# Designing a minibinder against a bacterial nucleotidyltransferase domain

A phenylalanine on one of the target's helices stood out at this site: several side chains of the starting binder gathered around its ring. The target was a bacterial nucleotidyltransferase domain-containing protein, and the binder a 78-residue miniprotein. Every structure and every effect on binding described here came from computational prediction, with nothing measured.

Target sequence: MRYFFIMEHGTTIIERLNQFFKSKNNVEKVLLFGSYARNTQTKRSDIDIIIITETNKRFFDRYDDFNDIYNIVNNHCDLLIYTPSEWENIRERKFFKNILKEAKEIYVKGR

Starting binder sequence: DEKYAKLILKVIKEFYEEEKKKGNKKRAKKLEKFMKDEKLLNSVIKEVVKALIKGYLTKKSATNALRQYLDLYADENQ

Predicted starting complex, target first:
């Protein structure tokens, strides 16, 4: 009970997400942002995630590779899924600059 | 299914009109090209509808993802 409750309040859920993305072969980096990164989440907060992954799939087909995230969390996840090349082109834009100030790297390949 | 297609078209049109209101003429022109490319447009609609039906995306997350896709497309240099 106490163990599961901790997993719902960020740090433990971050560890579960890390293991989830570690199990994927082609993920380079995952960023958590929004209320979960700020530790201001409520019970119903979405989990906001940027996934940087190698893939030849079209943008909207990429969700097939990550739909099983709902086996490990009950919250809605707002996933944004980019290739490394796409990410390099957009990460300096105003929208992502504010996100990156608060973002947490919850998985990095090779660590 | 037809309700999801209407949602997708609404999001695309709203994003386009936002770019026009901002004065982003180059990005707006790219989005006009997207909307006129019937094969590409129908492919995107089909893919998003499939994801909505399968439950991979909610209406909220599909709207966000579609806007991010359009943002990438509007800035594409090809």
């Amino acid at each position: 009970m106490r163990y599961f409750f901790i997993m719902e309040h960020g740090t433990t859920i971050i560890e579960r997400l890390n293991q989830f993305f570690k199990s994927k072969n082609n993920v380079e980096k995952v960023l958590l942002f929004g209320s979960y990164a700020r530790n201001t989440q409520t019970k119903r907060s979405d989990i906001d995630i940027i996934i940087i992954t190698e893939t030849n799939k079209r943008f909207f087909d990429r969700y097939d590779d990550f739909n099983d995230i709902y086996n490990i969390v009950n919250n809605h996840c707002d996933l944004l899924i980019y290739t490394p090349s796409e990410w390099e082109n957009i990460r300096e834009r105003k929208f992502f600059k504010n996100i990156l100030k608060e973002a947490k790297e919850i998985y990095v390949k090779g660590r | 299914d037809e309700k999801y297609a209407k949602l997708i078209l609404k999001v695309i049109k709203e994003f386009y009109e936002e770019e026009k209101k901002k004065g982003n003429k180059k990005r707006a022109k790219k989005l006009e090209k997207f909307m006129k490319d019937e094969k590409l447009l129908n492919s995107v609609i089909k893919e998003v509808v499939k994801a909505l039906i399968k439950g991979y995306l909610t209406k909220k997350s599909a709207t966000n993802a579609l806007r991010q896709y359009l943002d990438l497309y509007a800035d594409e240099n090809q």

That phenylalanine was target F60, met by V44 and V48 from the binder's third helix and L66 and Y69 from its fourth. Each candidate was made from the current lead, initially the starting design, and compared with it.

## The helices facing target F59 and F60

The first candidate was L66→F/Q68→L. Binder L66 lay against target F60, while binder Q68 only grazed target F59, L80, Y82, F95 and F96. As I read the prediction, the pair was a large loss for binding. No reliable bound structure emerged, so neither edit could be singled out.

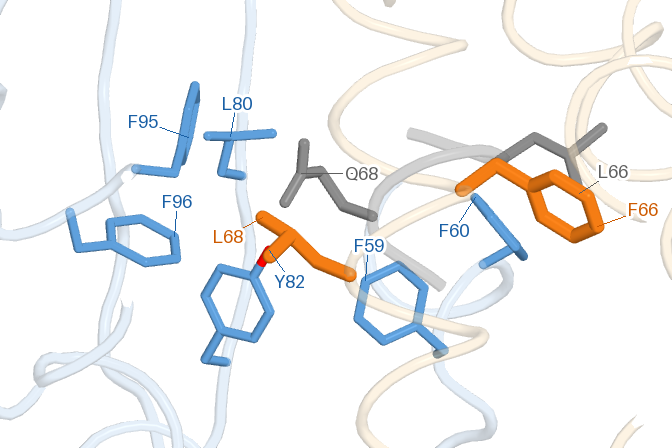
L66→F/Q68→L near target F59, F60, Y82 and F95, with old side chains gray, new ones orange and target residues blue. The close-ups each come from a single predicted structure, whose polar contacts are dashed; the discussion ignores those that don't recur across predictions.

L31→I/A51→L changed two binder residues that had no consistent contact with the target. The modelled interface was plausibly much more stable, and this became the current lead. Binder I31 still made no lasting contact, but L51 reached target F60 and Y63. Binder Y56 also engaged target Y70, while E47 lost its salt bridge to target R58. Leucine probably filled space beside the two rings, although the edits were never separated.

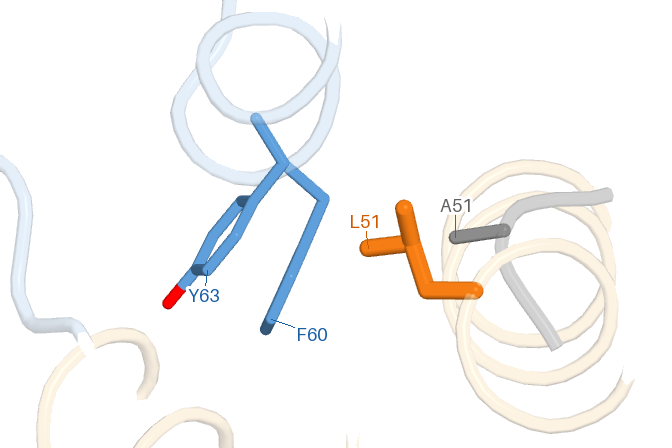
A51→L beside target F60 and Y63.

Y69→L replaced a ring resting on target F59 and F60. Its predicted effect on binding was unfavorable. Leucine touched both residues too, but perhaps covered them less well than a flat ring.

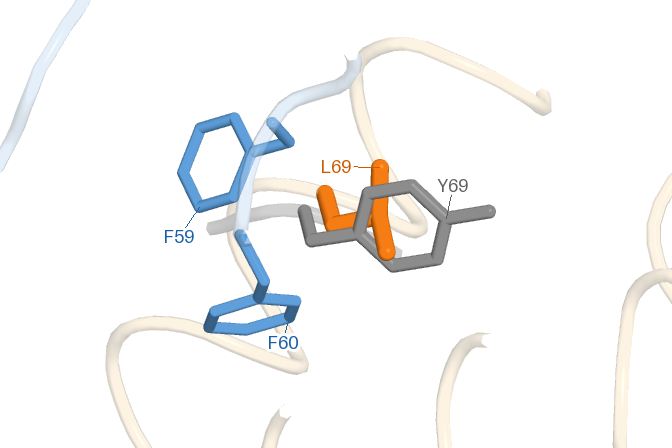
Y69→L beside target F59 and F60.

V48→Q/A65→M altered two small residues touching target F60. The computed result was much weaker binding. Both kept that contact and binder M65 added target Y63, but binder L51 lost both rings. Longer side chains may have displaced the leucine, and glutamine also brought polarity into a greasy patch.

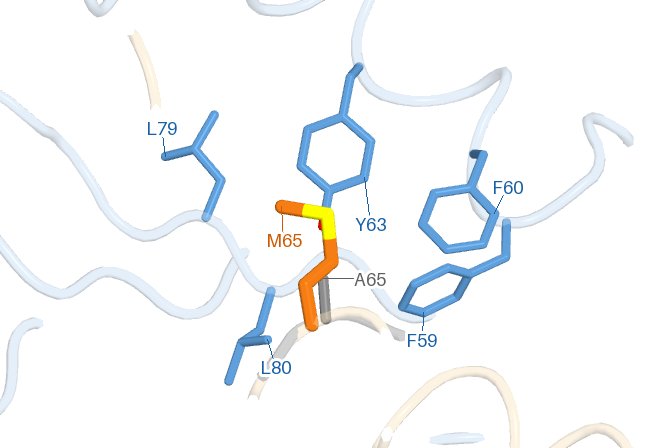
A65→M among target F59, F60, Y63, L79 and L80.

S61→Y enlarged a binder serine that just brushed target D78. I read the prediction as a large loss for binding. The tyrosine reached target Y63, D78 and L79, while binder L57 left target Y63 and binder A65 left target F60. The ring seemed to have won its contacts at its neighbors' expense.

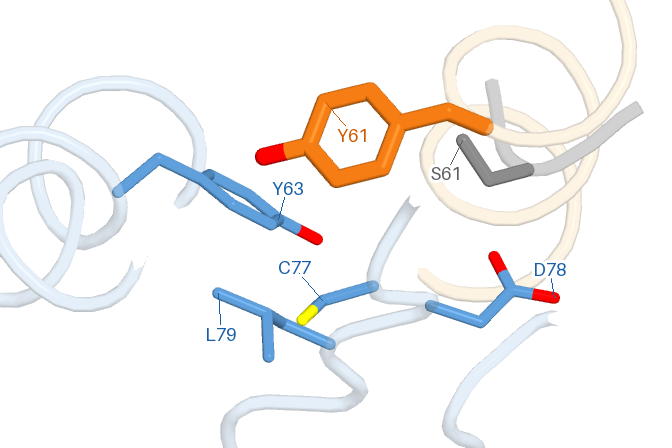
S61→Y near target Y63, C77, D78 and L79.

Y69→V returned to the binder ring lying on target F59 and F60. The modelled interface was plausibly far less stable, with no dependable docking arrangement. Valine, shorter than leucine and less suited to helices, probably replaced even less of the ring's surface.

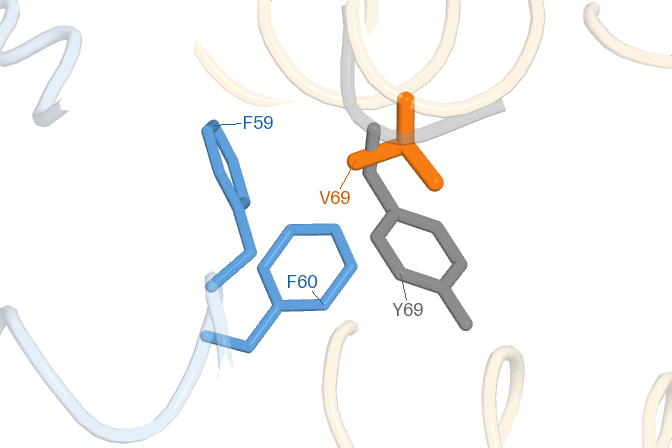
Y69→V beside target F59 and F60.

## Charged neighbors and the binder's loops

L66→R/D75→E changed a leucine on target F60 and an aspartate salt-bridged to target R93. The predicted verdict on binding was strongly unfavorable, and the binder found no convincing placement. A charge beside target F60 was the likelier culprit, since glutamate preserved the acid, but the pairing left that unproven.

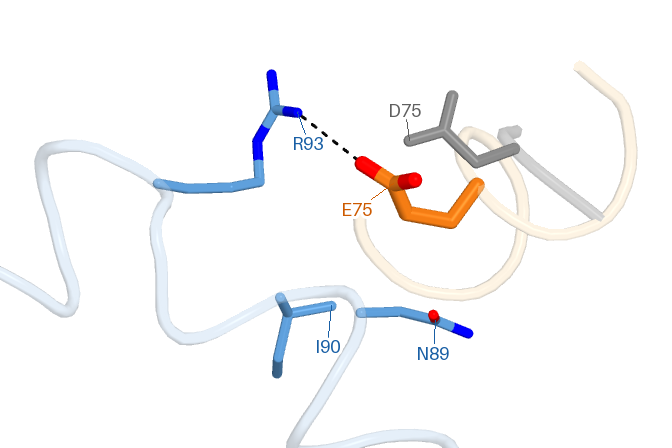
D75→E near target N89, I90 and R93.

L51→E/D71→E replaced the leucine on target F60 and Y63 and lengthened another acid paired with target R93. Binding was computed to be much weaker. Binder E71 kept the salt bridge, whereas E51 retained target Y63, lost F60 and sat near the like-charged target D64. Trading nonpolar packing for repulsion was the probable cost.

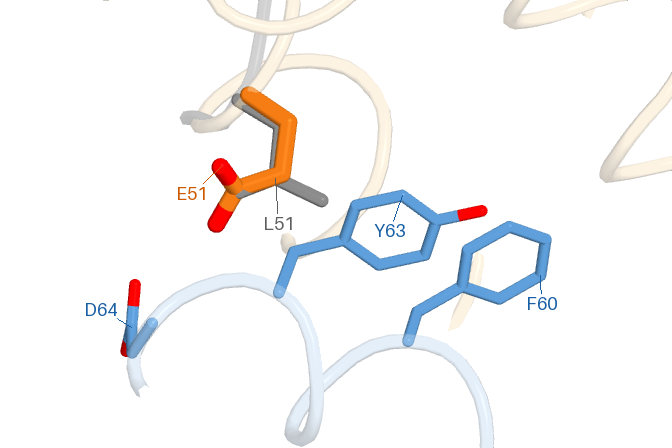
L51→E near target F60, Y63 and D64.

L57→P edited a loop residue leaning on target Y63. To my eye, the prediction showed a large loss for binding. Proline met target Y70 instead, and binder A65 and L66 both came off target F60. Its constrained backbone may have redirected the loop and shifted the following helix.

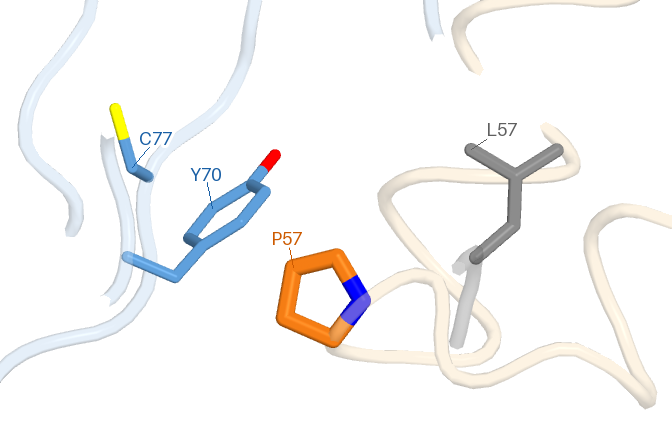
L57→P with target Y70 and C77, the old binder laid onto the new pose.

E47→F removed a binder acid that sat near the like-charged target D61. The modelled interface was plausibly less stable. Phenylalanine lay against target F60 and D61, so the added contacts did not explain the decline, though a ring may have suited this charged edge poorly.

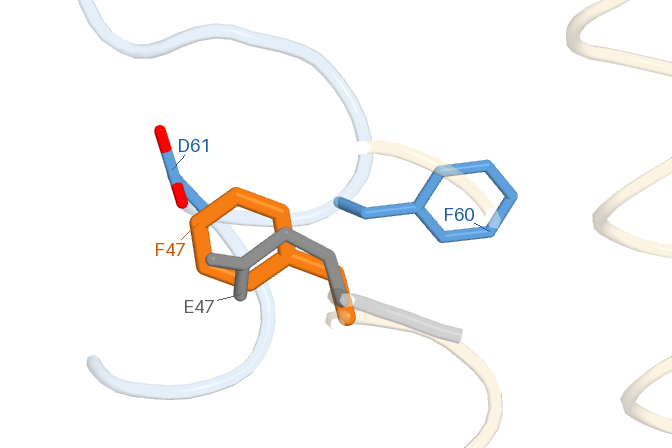
E47→F beside target F60 and D61.

## The surface around target Y82, I90 and F95

Q68→W replaced a glutamine that, in the current lead, touched target L80 and F95 and hydrogen-bonded to target Y82. The call on predicted binding was strongly unfavorable. Tryptophan contacted all three plus target F96, but the hydrogen bond vanished and binder A65 left target F60. The bulky ring may have propped the helix away.

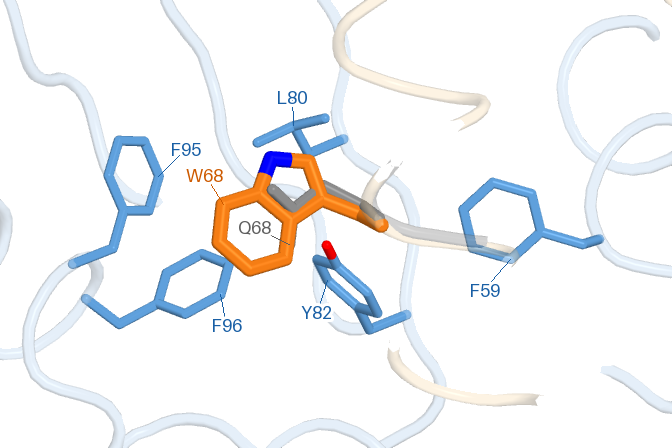
Q68→W among target F59, L80, Y82, F95 and F96.

D75→L removed an aspartate that lay against target R93 and formed a salt bridge with it. The calculation gave tighter binding, and this candidate became the current lead. Leucine settled on target I90. Binder E47 regained its bridge to target R58 and binder N64 met target F95, although binder L72 left target F59 and binder Y56 lost its hydrogen bond to target Y70. Nonpolar packing was apparently worth more than the old ion pair, perhaps because binder D71 still partnered target R93.

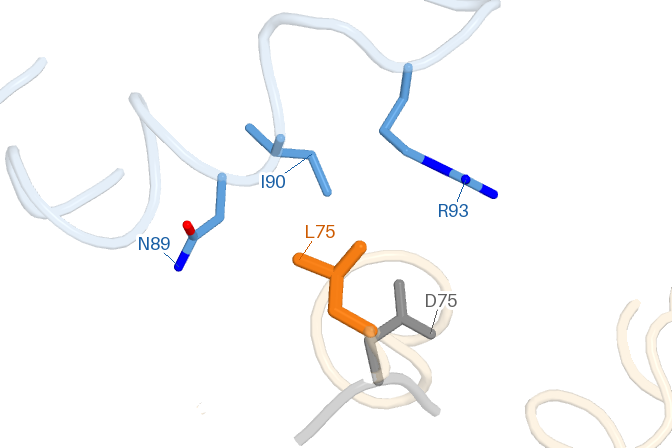
D75→L near target N89, I90 and R93.

V44→L/N64→Y enlarged binder residues touching target F60 and F95, respectively. I took the prediction as a large loss for binding. Both kept their partners, but binder Y56 stopped resting on target Y70, and binder S61 lost a hydrogen bond to target H76. Extra bulk at either position could have tilted the binder.

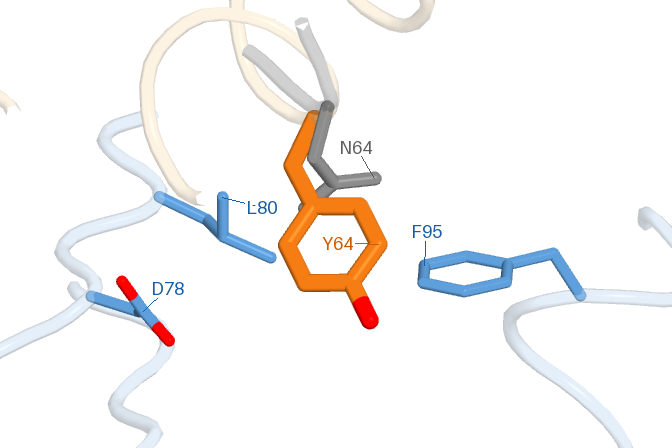
N64→Y near target D78, L80 and F95.

## In and around the aromatic center

Y69→F removed the hydroxyl from the ring on target F59 and F60. The modelled interface was plausibly about as stable as before, and the current lead stayed. Both contacts survived, and binder L72 regained target F59. Together with the leucine and valine results, this suggested that the ring mattered and its hydroxyl did not.

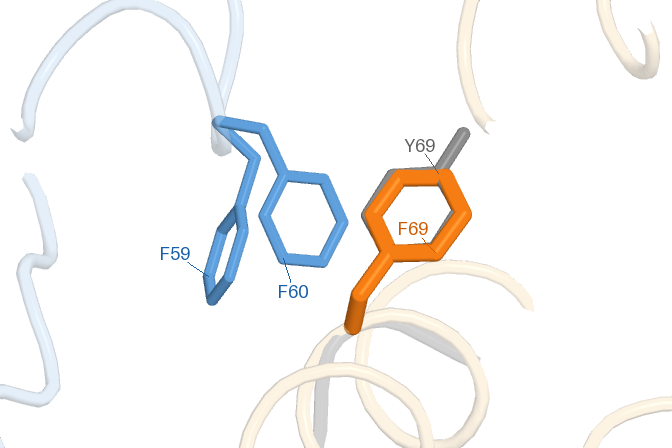
Y69→F beside target F59 and F60.

E47→D/L57→F shortened the acid bridging to target R58 and replaced the leucine on target Y63. The predicted effect on binding was roughly neutral, so neither edit was kept. Binder D47 held the bridge, and both new residues touched target F60, while binder A65 and L66 lost it. Gains and losses may have cancelled.

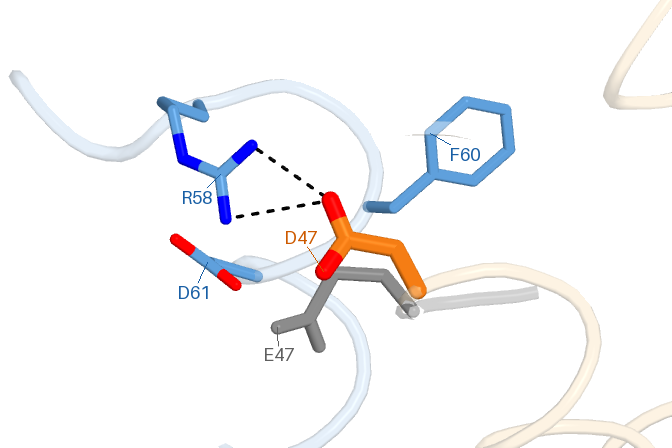
E47→D near target R58, F60 and D61.

L70→F changed a binder residue with no persistent target contact. Computed binding was much weaker. The phenylalanine made no steady contact either, yet binder V44 and A65 lost target F60, and binder S61 lost its hydrogen bond to target H76. The effect was presumably indirect, through packing within the binder.

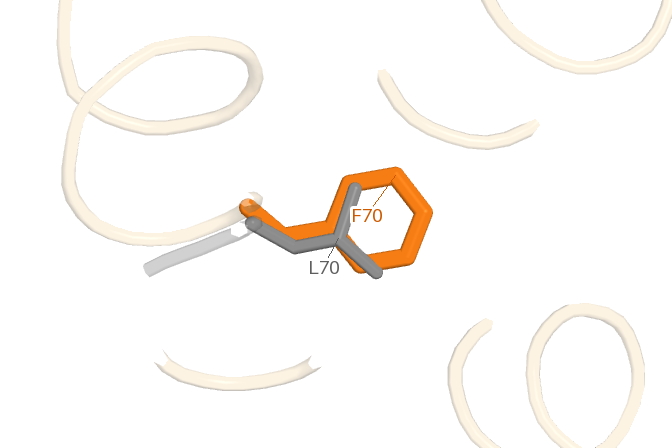
L70→F, with no target residue close enough to be drawn.

A65→V enlarged the alanine against target F60. As I saw it, the prediction was a large loss for binding. Valine touched target F59 instead, and binder L66 also lost target F60. As the earlier methionine candidate had hinted, this position seemed to have little spare room.

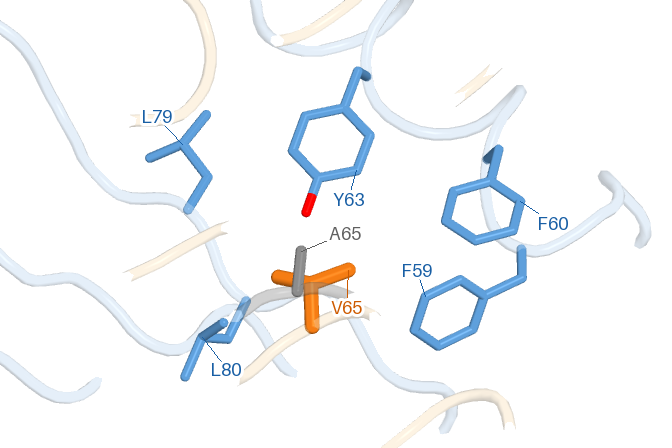
A65→V among target F59, F60, Y63, L79 and L80.

## What the target asked of a binder

The best design carried L31→I/A51→L/D75→L. It was predicted to bind far better than the start, with a confidently modelled interface.

Final binder sequence: DEKYAKLILKVIKEFYEEEKKKGNKKRAKKIEKFMKDEKLLNSVIKEVVKLLIKGYLTKKSATNALRQYLDLYALENQ

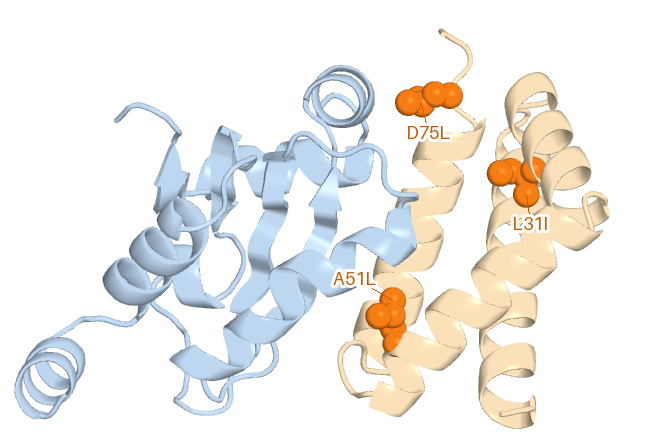
The whole final complex, with the target pale blue, the binder pale orange and side chains that differ from the start as orange spheres.

The predictions favored a close nonpolar fit around target F60, supplied by binder V44, V48, L51, A65 and L66. Binder position 69 did best with an aromatic ring across target F59 and F60, while position 65 did best staying small. Leucines at binder positions 51 and 57 covered target Y63, and those at 72 and 75 covered target I90.

Around that center, the favored design kept modest polar residues: binder S61 by target H76 and D78, and binder Q68 by target L80 and F95. Acids at binder positions 47 and 71 paired with target R58 and R93.

The predictions argued against proline at binder position 57, large rings at 47, 61, 68 or 70, and, on evidence from paired edits, charges at 51 or 66. Extra contacts often accompanied weaker predicted binding when they disturbed the packing around target F60.